Engineer: The target is a bacterial DUF3820 family protein: MQENGLNPQLLKDLVKMQMPFGKYKGRILCDLPVSYLEWFDAKGYPDGKLGMLLQTMHVIKINGLEDLLKPLKR

The starting binder is a nanobody, numbered sequentially along its chain: QVQLVESGGGLVQPGGRLRLSCAASGFTSPIKLMQWYRQSPGTERELVAAIIILSGLTDYGDSVKGRFTISRDNAKTTVYLEMNSLKPEDTATYYCSASTTRETYWGRGTQVTVSS

Co-folded model of the target and the binder:
Amino acid sequence: MQENGLNPQLLKDLVKMQMPFGKYKGRILCDLPVSYLEWFDAKGYPDGKLGMLLQTMHVIKINGLEDLLKPLKR
Amino acid sequence: QVQLVESGGGLVQPGGRLRLSCAASGFTSPIKLMQWYRQSPGTERELVAAIIILSGLTDYGDSVKGRFTISRDNAKTTVYLEMNSLKPEDTATYYCSASTTRETYWGRGTQVTVSS
Repeated sequence: MQENGLNPQLLKDLVKMQMPFGKYKGRILCDLPVSYLEWFDAKGYPDGKLGMLLQTMHVIKINGLEDLLKPLKR
Repeated sequence: QVQLVESGGGLVQPGGRLRLSCAASGFTSPIKLMQWYRQSPGTERELVAAIIILSGLTDYGDSVKGRFTISRDNAKTTVYLEMNSLKPEDTATYYCSASTTRETYWGRGTQVTVSS
């Protein structure tokens, strides 16, 4: 069986999905500026999967956890 | 009043196991990240394990990968550290931390001693 078990899809989404709207439409979620993520944190995240991914990316950036993403970024 | 209360530490023989708990209470902002750190006298505090609360993503220090597991309860207010295959070098004070967006809070620590 696999090394990561159940969380690889979340990580894949962060490095592959594009922001679907707004100032950074088309930008890969993991490449969104921390200031933009902080704006969402203050005003509220979108509902659903996108909101969960943005919140997760914010936590990764402000706590220095980017090494989780390195194996998936080419 | 914000509190982080660790429990479950103690004395154990090499090869043994322990389960640490950290109960969070009194937070007025959402907890985003919970972590376990450890420190031995004369050394730097070292990351043991982390869990991102919303997504459940985990990370571990290299020296404990495959032996320790971080998890949280369904209420998302308590985290656990399952420690297996304990070695003398795991002897340390283990500290729980909880981070909101802007602040990090620390527990008082619990002692783990691995000795024959």

Analyst: All structures and outcomes here are model predictions, not laboratory measurements.

Engineer: The first trial is L33->E/S99->T. Binder L33, in CDR1, rests against target N63, which S99 in CDR3 only grazes. Is this bad news for predicted binding?

Analyst: Yes, very bad news. The model finds no reliable pose. Burying a charge beside hydrophobic target residues could be costly, though the two replacements cannot be separated. The starting design remains the incumbent.

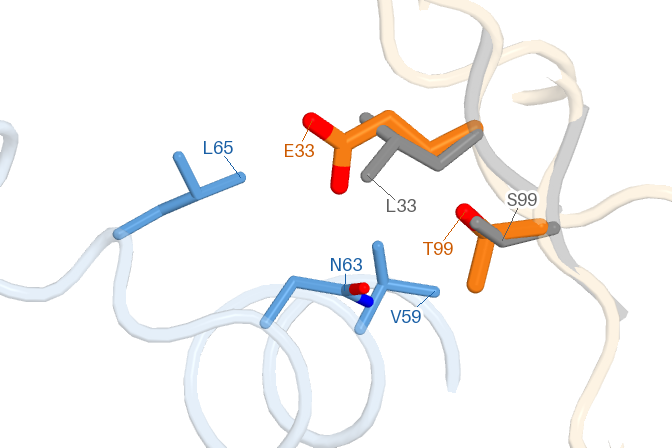
L33->E/S99->T overlaid on the earlier pose near target V59, N63 and L65, with old side chains gray, new ones orange and target residues blue. Throughout, dashed lines are the polar contacts of just the one model drawn; a bond that most other predictions lack is treated as absent in the text.

Engineer: In L33->F/R102->K, the same leucine changes along with R102 in CDR3, which has no lasting target contact. Is this variant predicted to be the better binder?

Analyst: No, predicted far worse, again without a dependable pose. The rigid ring may not fit where leucine does, although the lysine could contribute.

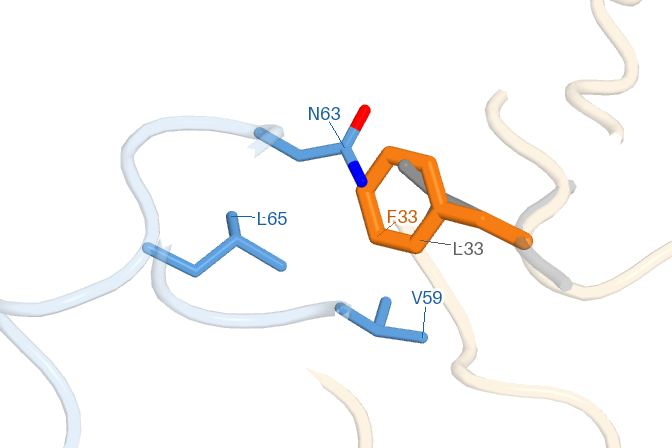
L33->F overlaid on the earlier pose near target V59, N63 and L65.

Engineer: Binder K32 in CDR1 forms a salt bridge with target D41 and leans on V59, while E103 in CDR3 has no regular partner. Summarise the predicted consequence of K32->R/E103->D.

Analyst: Enhanced binding, making this the incumbent. R32 keeps both contacts and adds target Q55, perhaps because its broad guanidinium group covers more surface. In CDR2, binder S55 gains packing on M52 and a hydrogen bond to T56, and L57 reaches I60, while I52 loses L65. D103 stays out of contact, but its share is unknown.

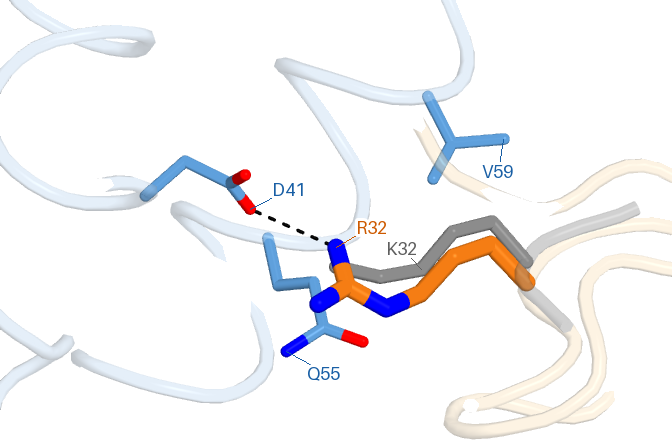
K32->R with target D41, Q55 and V59.

Engineer: In CDR2, binder L54 lies against target M52 and Q55, S55 against M52 and T56, and D59 against L68. Would L54->F/S55->D/D59->E hurt how the binder sticks?

Analyst: Yes, it's predicted to hurt badly, and no trustworthy pose emerges. Extra bulk at 54 or a partly buried charge at 55 could each disrupt the fit.

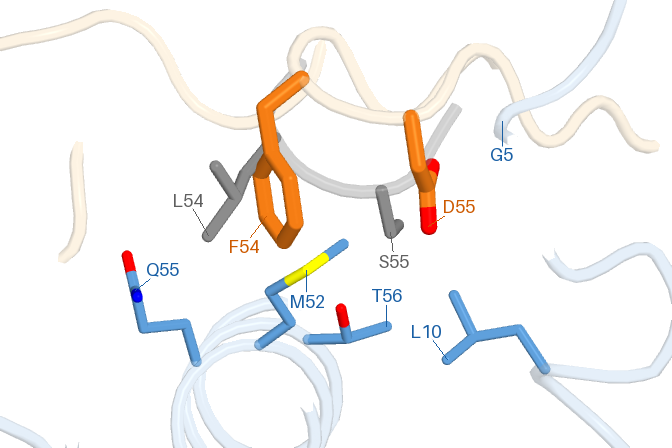
S55->D and L54->F with target L10, M52, Q55 and T56.

Engineer: Binder I52 in CDR2 touches target T56, V59 and I60, and S55 hydrogen-bonds to T56. Characterise the predicted effect of I52->L/S55->T.

Analyst: Very unfavourable, with no settled pose. Both replacements are conservative, but one moves a branch and the other adds one, so this patch may be sensitive to shape.

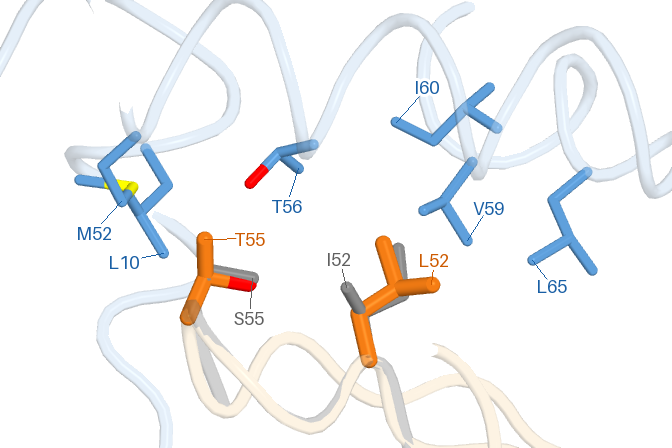
S55->T and I52->L overlaid on the earlier pose near target M52, T56, V59 and I60.

Engineer: Binder L57 spans target N7, L10, L11, I60 and L68, near S55 on M52 and T56. True or false: S55->V/L57->A makes a weaker predicted binder.

Analyst: True, much weaker. A57 reaches only L11. V55 adds L10 but has no hydroxyl for T56. The pose shifts, and although binder L33 and I52 pick up L65, binder T58 loses its hydrogen bonds to N7. Shrinking position 57 probably leaves hydrophobic surface poorly covered.

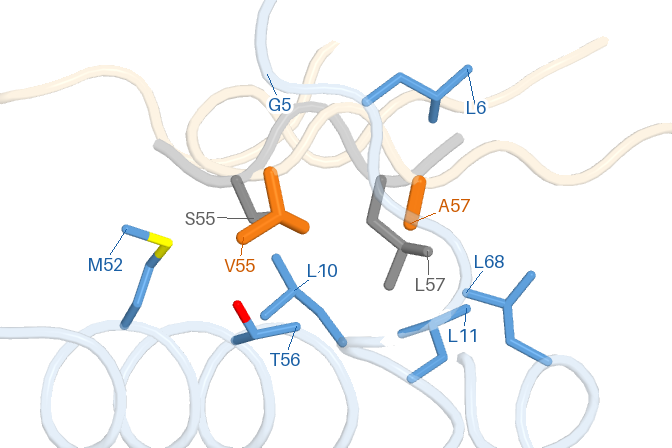
S55->V and L57->A with target L10, L11, M52 and T56.

Engineer: Binder R32 pairs with target D41 and touches Q55 and V59, and L33 now contacts V59 and N63. Is R32->S/L33->I bad news in the predictions?

Analyst: Yes, severely so, leaving no credible pose. Serine cannot form the salt bridge, and isoleucine's branch near the backbone may fit poorly.

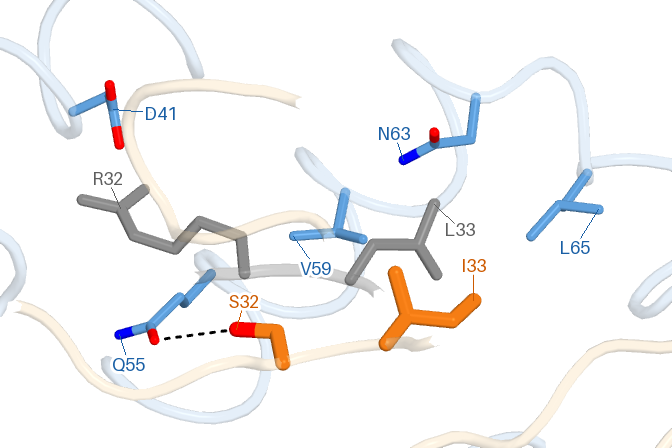
R32->S and L33->I with target D41, Q55, V59 and N63.

Engineer: S55->R/G56->S/L57->I alters the binder's serine on target M52 and T56, a glycine brushing N7, and the leucine covering L10, L11 and their neighbours. Is it predicted to be the better binder?

Analyst: No, predicted far worse, and the model cannot place it reliably. Arginine may be too large, or the turn may need glycine's flexibility. This trial cannot tell us which replacement matters.

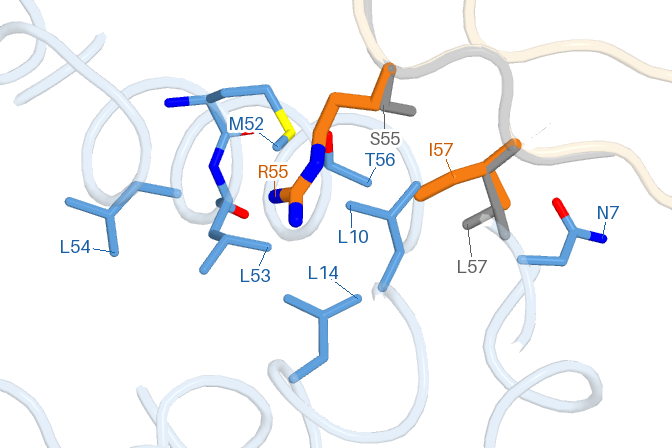
L57->I and S55->R overlaid on the earlier pose near target N7, L10, M52 and T56.

Engineer: R32->G/L33->M returns to the binder pair on target D41, Q55, V59 and N63. What is the predicted consequence?

Analyst: Greatly reduced binding, with no convincing pose. Methionine stays hydrophobic, but glycine removes the charge facing D41 and may loosen CDR1.

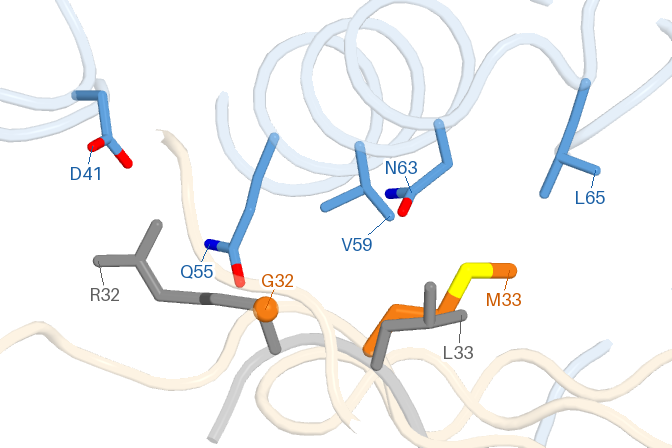
L33->M and R32->G with target D41, V59, N63 and L65.

Engineer: Binder R32 and T101 both engage target D41, the latter through a hydrogen bond, and G56 skims N7. Would R32->M/G56->M/T101->R hurt?

Analyst: Yes, it's predicted to hurt a great deal. No dependable pose remains. Arginine at 101 apparently fails to make up for the charge lost at 32, though replacing the glycine could also be responsible.

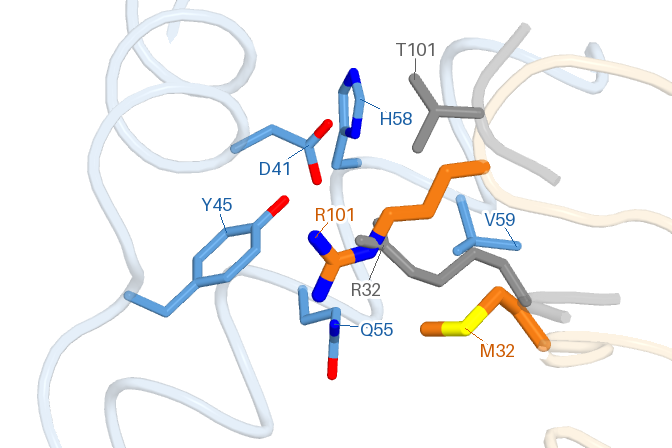
R32->M and T101->R with target D41, Y45, Q55 and V59.

Engineer: R32->K/L57->I/T100->I changes the binder's partner for D41, its leucine over N7, L10, L11, I60 and L68, and a CDR3 threonine without lasting contacts. How would you characterise the predicted effect?

Analyst: Favourable: binding improves, and this becomes the incumbent. K32 retains D41 and V59, I57 touches just N7 and L11, and I100 has no steady partner. Binder S55 loses T56, and T58 loses its backbone hydrogen bond to N7. However, binder R102 gains a salt bridge with target E38 and packing on I62. That new anchor may outweigh the losses, but no single replacement can be credited.

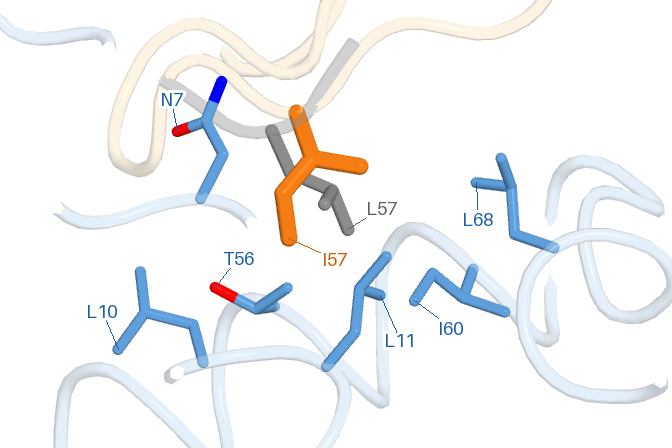
L57->I with target N7, L10, L11 and I60.

Engineer: Binder L33 now meets target V59, N63 and L65, L54 meets M52 and Q55, and I57 meets N7 and L11. True or false: L33->M/L54->M/I57->F weakens predicted binding.

Analyst: True, and by a lot, with no reliable pose. All three stay hydrophobic, which suggests that greasiness is not enough without the matching shape.

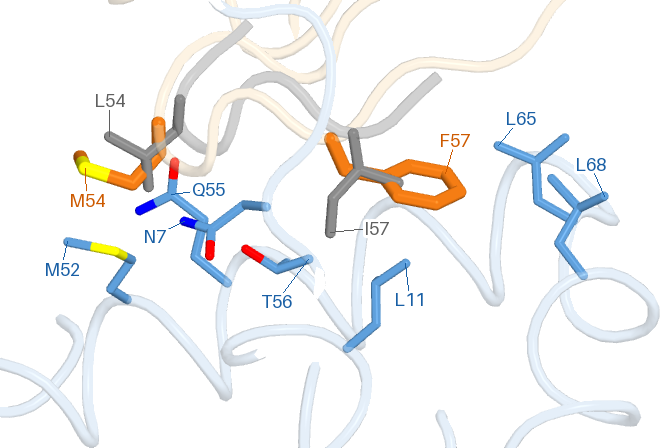
I57->F and L54->M with target N7, L11, M52 and Q55.

Engineer: With binder K32 on target D41 and V59, and L54 on M52 and Q55, is K32->R/L54->V bad news for predicted binding?

Analyst: No, it's good news, and the variant takes over as the incumbent. R32 keeps the salt bridge and trades V59 for Q55. V54 retains both of leucine's partners. Binder I52 and S55 now pack on target T56, and the serine's hydrogen bond returns. A smaller residue at 54 may let CDR2 settle closer, though the arginine could also help.

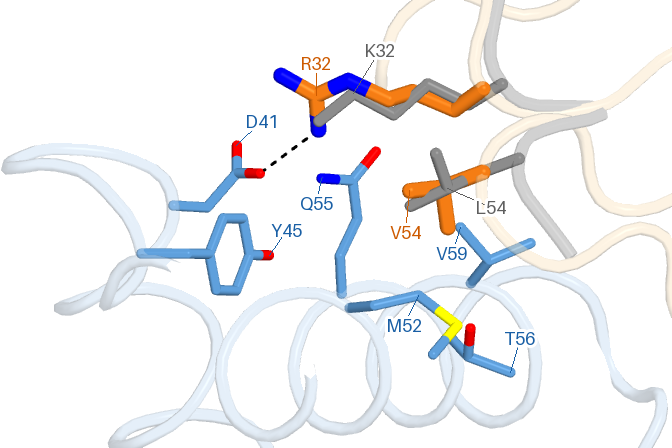
K32->R and L54->V with target D41, M52, Q55 and T56.

Engineer: Binder V54 sits on target M52 and Q55, and I57 now on N7, L10 and L11. Is V54->F/I57->F predicted to be the better binder?

Analyst: No, predicted far worse. F54 keeps the same partners, while F57 exchanges N7 for T56. Binder R32 moves from Q55 to V59, L33 loses V59, and I52 loses T56. The rings plausibly disturb the packing of their neighbours.

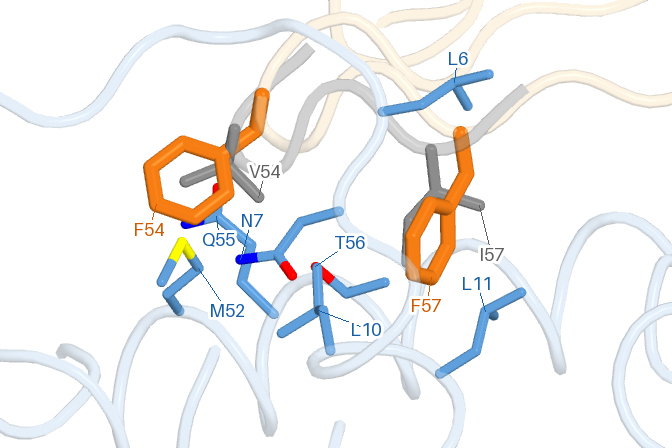
I57->F and V54->F with target L10, L11, M52 and Q55.

Engineer: Binder S55 hydrogen-bonds to target T56, and T58 to N7. Summarise what S55->K/T58->I is expected to do.

Analyst: Sharply reduced binding is predicted, without a credible pose. Both hydroxyls disappear, and the long, charged lysine may not fit beside M52.

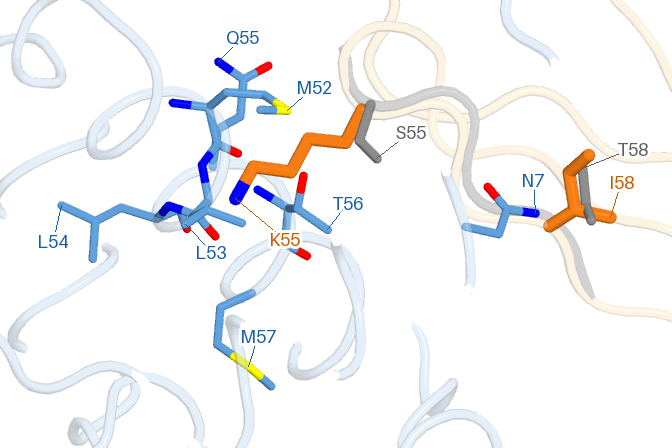
S55->K and T58->I overlaid on the earlier pose near target N7, M52 and T56.

Engineer: Would S55->Y/D59->E hurt, given that the binder's serine contacts target M52 and T56 and its aspartate contacts L68?

Analyst: Yes, it's predicted to hurt greatly, and the pose is unresolved. Tyrosine keeps a hydroxyl but carries it on a large ring, probably too bulky here. The longer glutamate may also contribute.

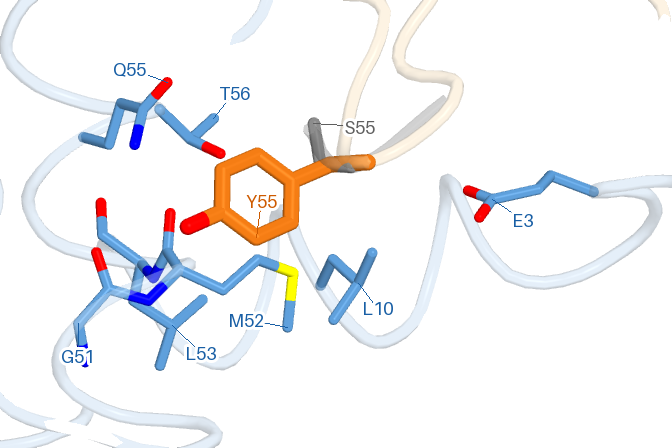
S55->Y overlaid on the earlier pose near target L10, M52, Q55 and T56.

Engineer: Binder V54 touches target M52 and Q55, D59 touches L68, and R102 holds E38 and I62. Characterise the predicted effect of V54->L/D59->W/R102->N.

Analyst: Strongly unfavourable. L54 keeps its partners, and W59 packs on target L65, D67 and L68, with a hydrogen bond to D67. But N102 holds nothing steadily and the pose shifts: binder I52 loses T56 and L65, and S55 loses M52. Earlier incumbents carried L54, so the lost salt bridge or the bulky tryptophan is the likelier cause.

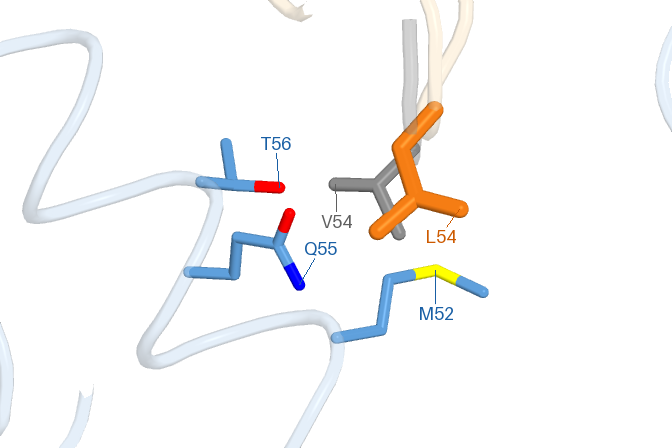
V54->L with target M52, Q55 and T56.

Engineer: Which design comes out best overall?

Analyst: The incumbent established by K32->R/L54->V. Relative to the start, it carries K32->R/L54->V/L57->I/T100->I/E103->D and is predicted to bind far better, with a confidently modelled interface.

Its sequence is: QVQLVESGGGLVQPGGRLRLSCAASGFTSPIRLMQWYRQSPGTERELVAAIIIVSGITDYGDSVKGRFTISRDNAKTTVYLEMNSLKPEDTATYYCSASITRDTYWGRGTQVTVSS

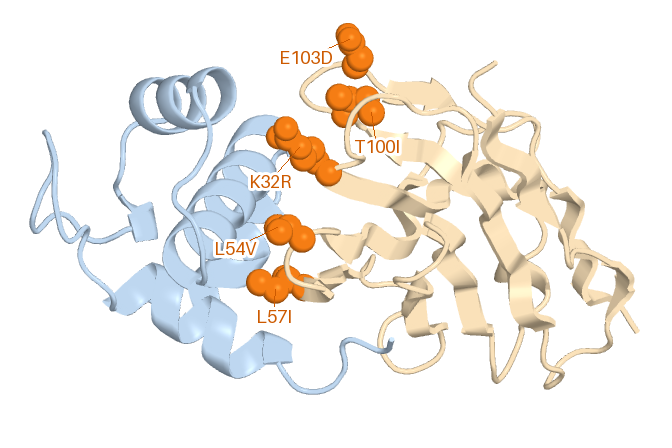
The whole final complex, with the target pale blue, the binder pale orange and side chains that differ from the start as orange spheres.

Engineer: What does this target want from a binder?

Analyst: The predictions favour closely fitting aliphatic side chains on its helices, supported by positive charges. Binder position 32 suits arginine or lysine facing target D41, and R102 supplies another salt bridge, to E38. The hydrophobic core uses binder L33 on V59, N63 and L65, I52 on T56, V59, I60 and L65, valine or leucine at 54 on M52 and Q55, and isoleucine or leucine at 57 on N7, L10 and L11. Binder S55 and T58 offer small hydroxyl groups to T56 and N7, while D59 rests on L68.

The predictions disfavour aromatic rings at these packing positions, alanine at 57, losing the positive charge at 32 or 102, and every replacement tried at 33, 55, 56 and 59. Since each trial combined replacements, these are recurring or suggestive patterns rather than isolated effects.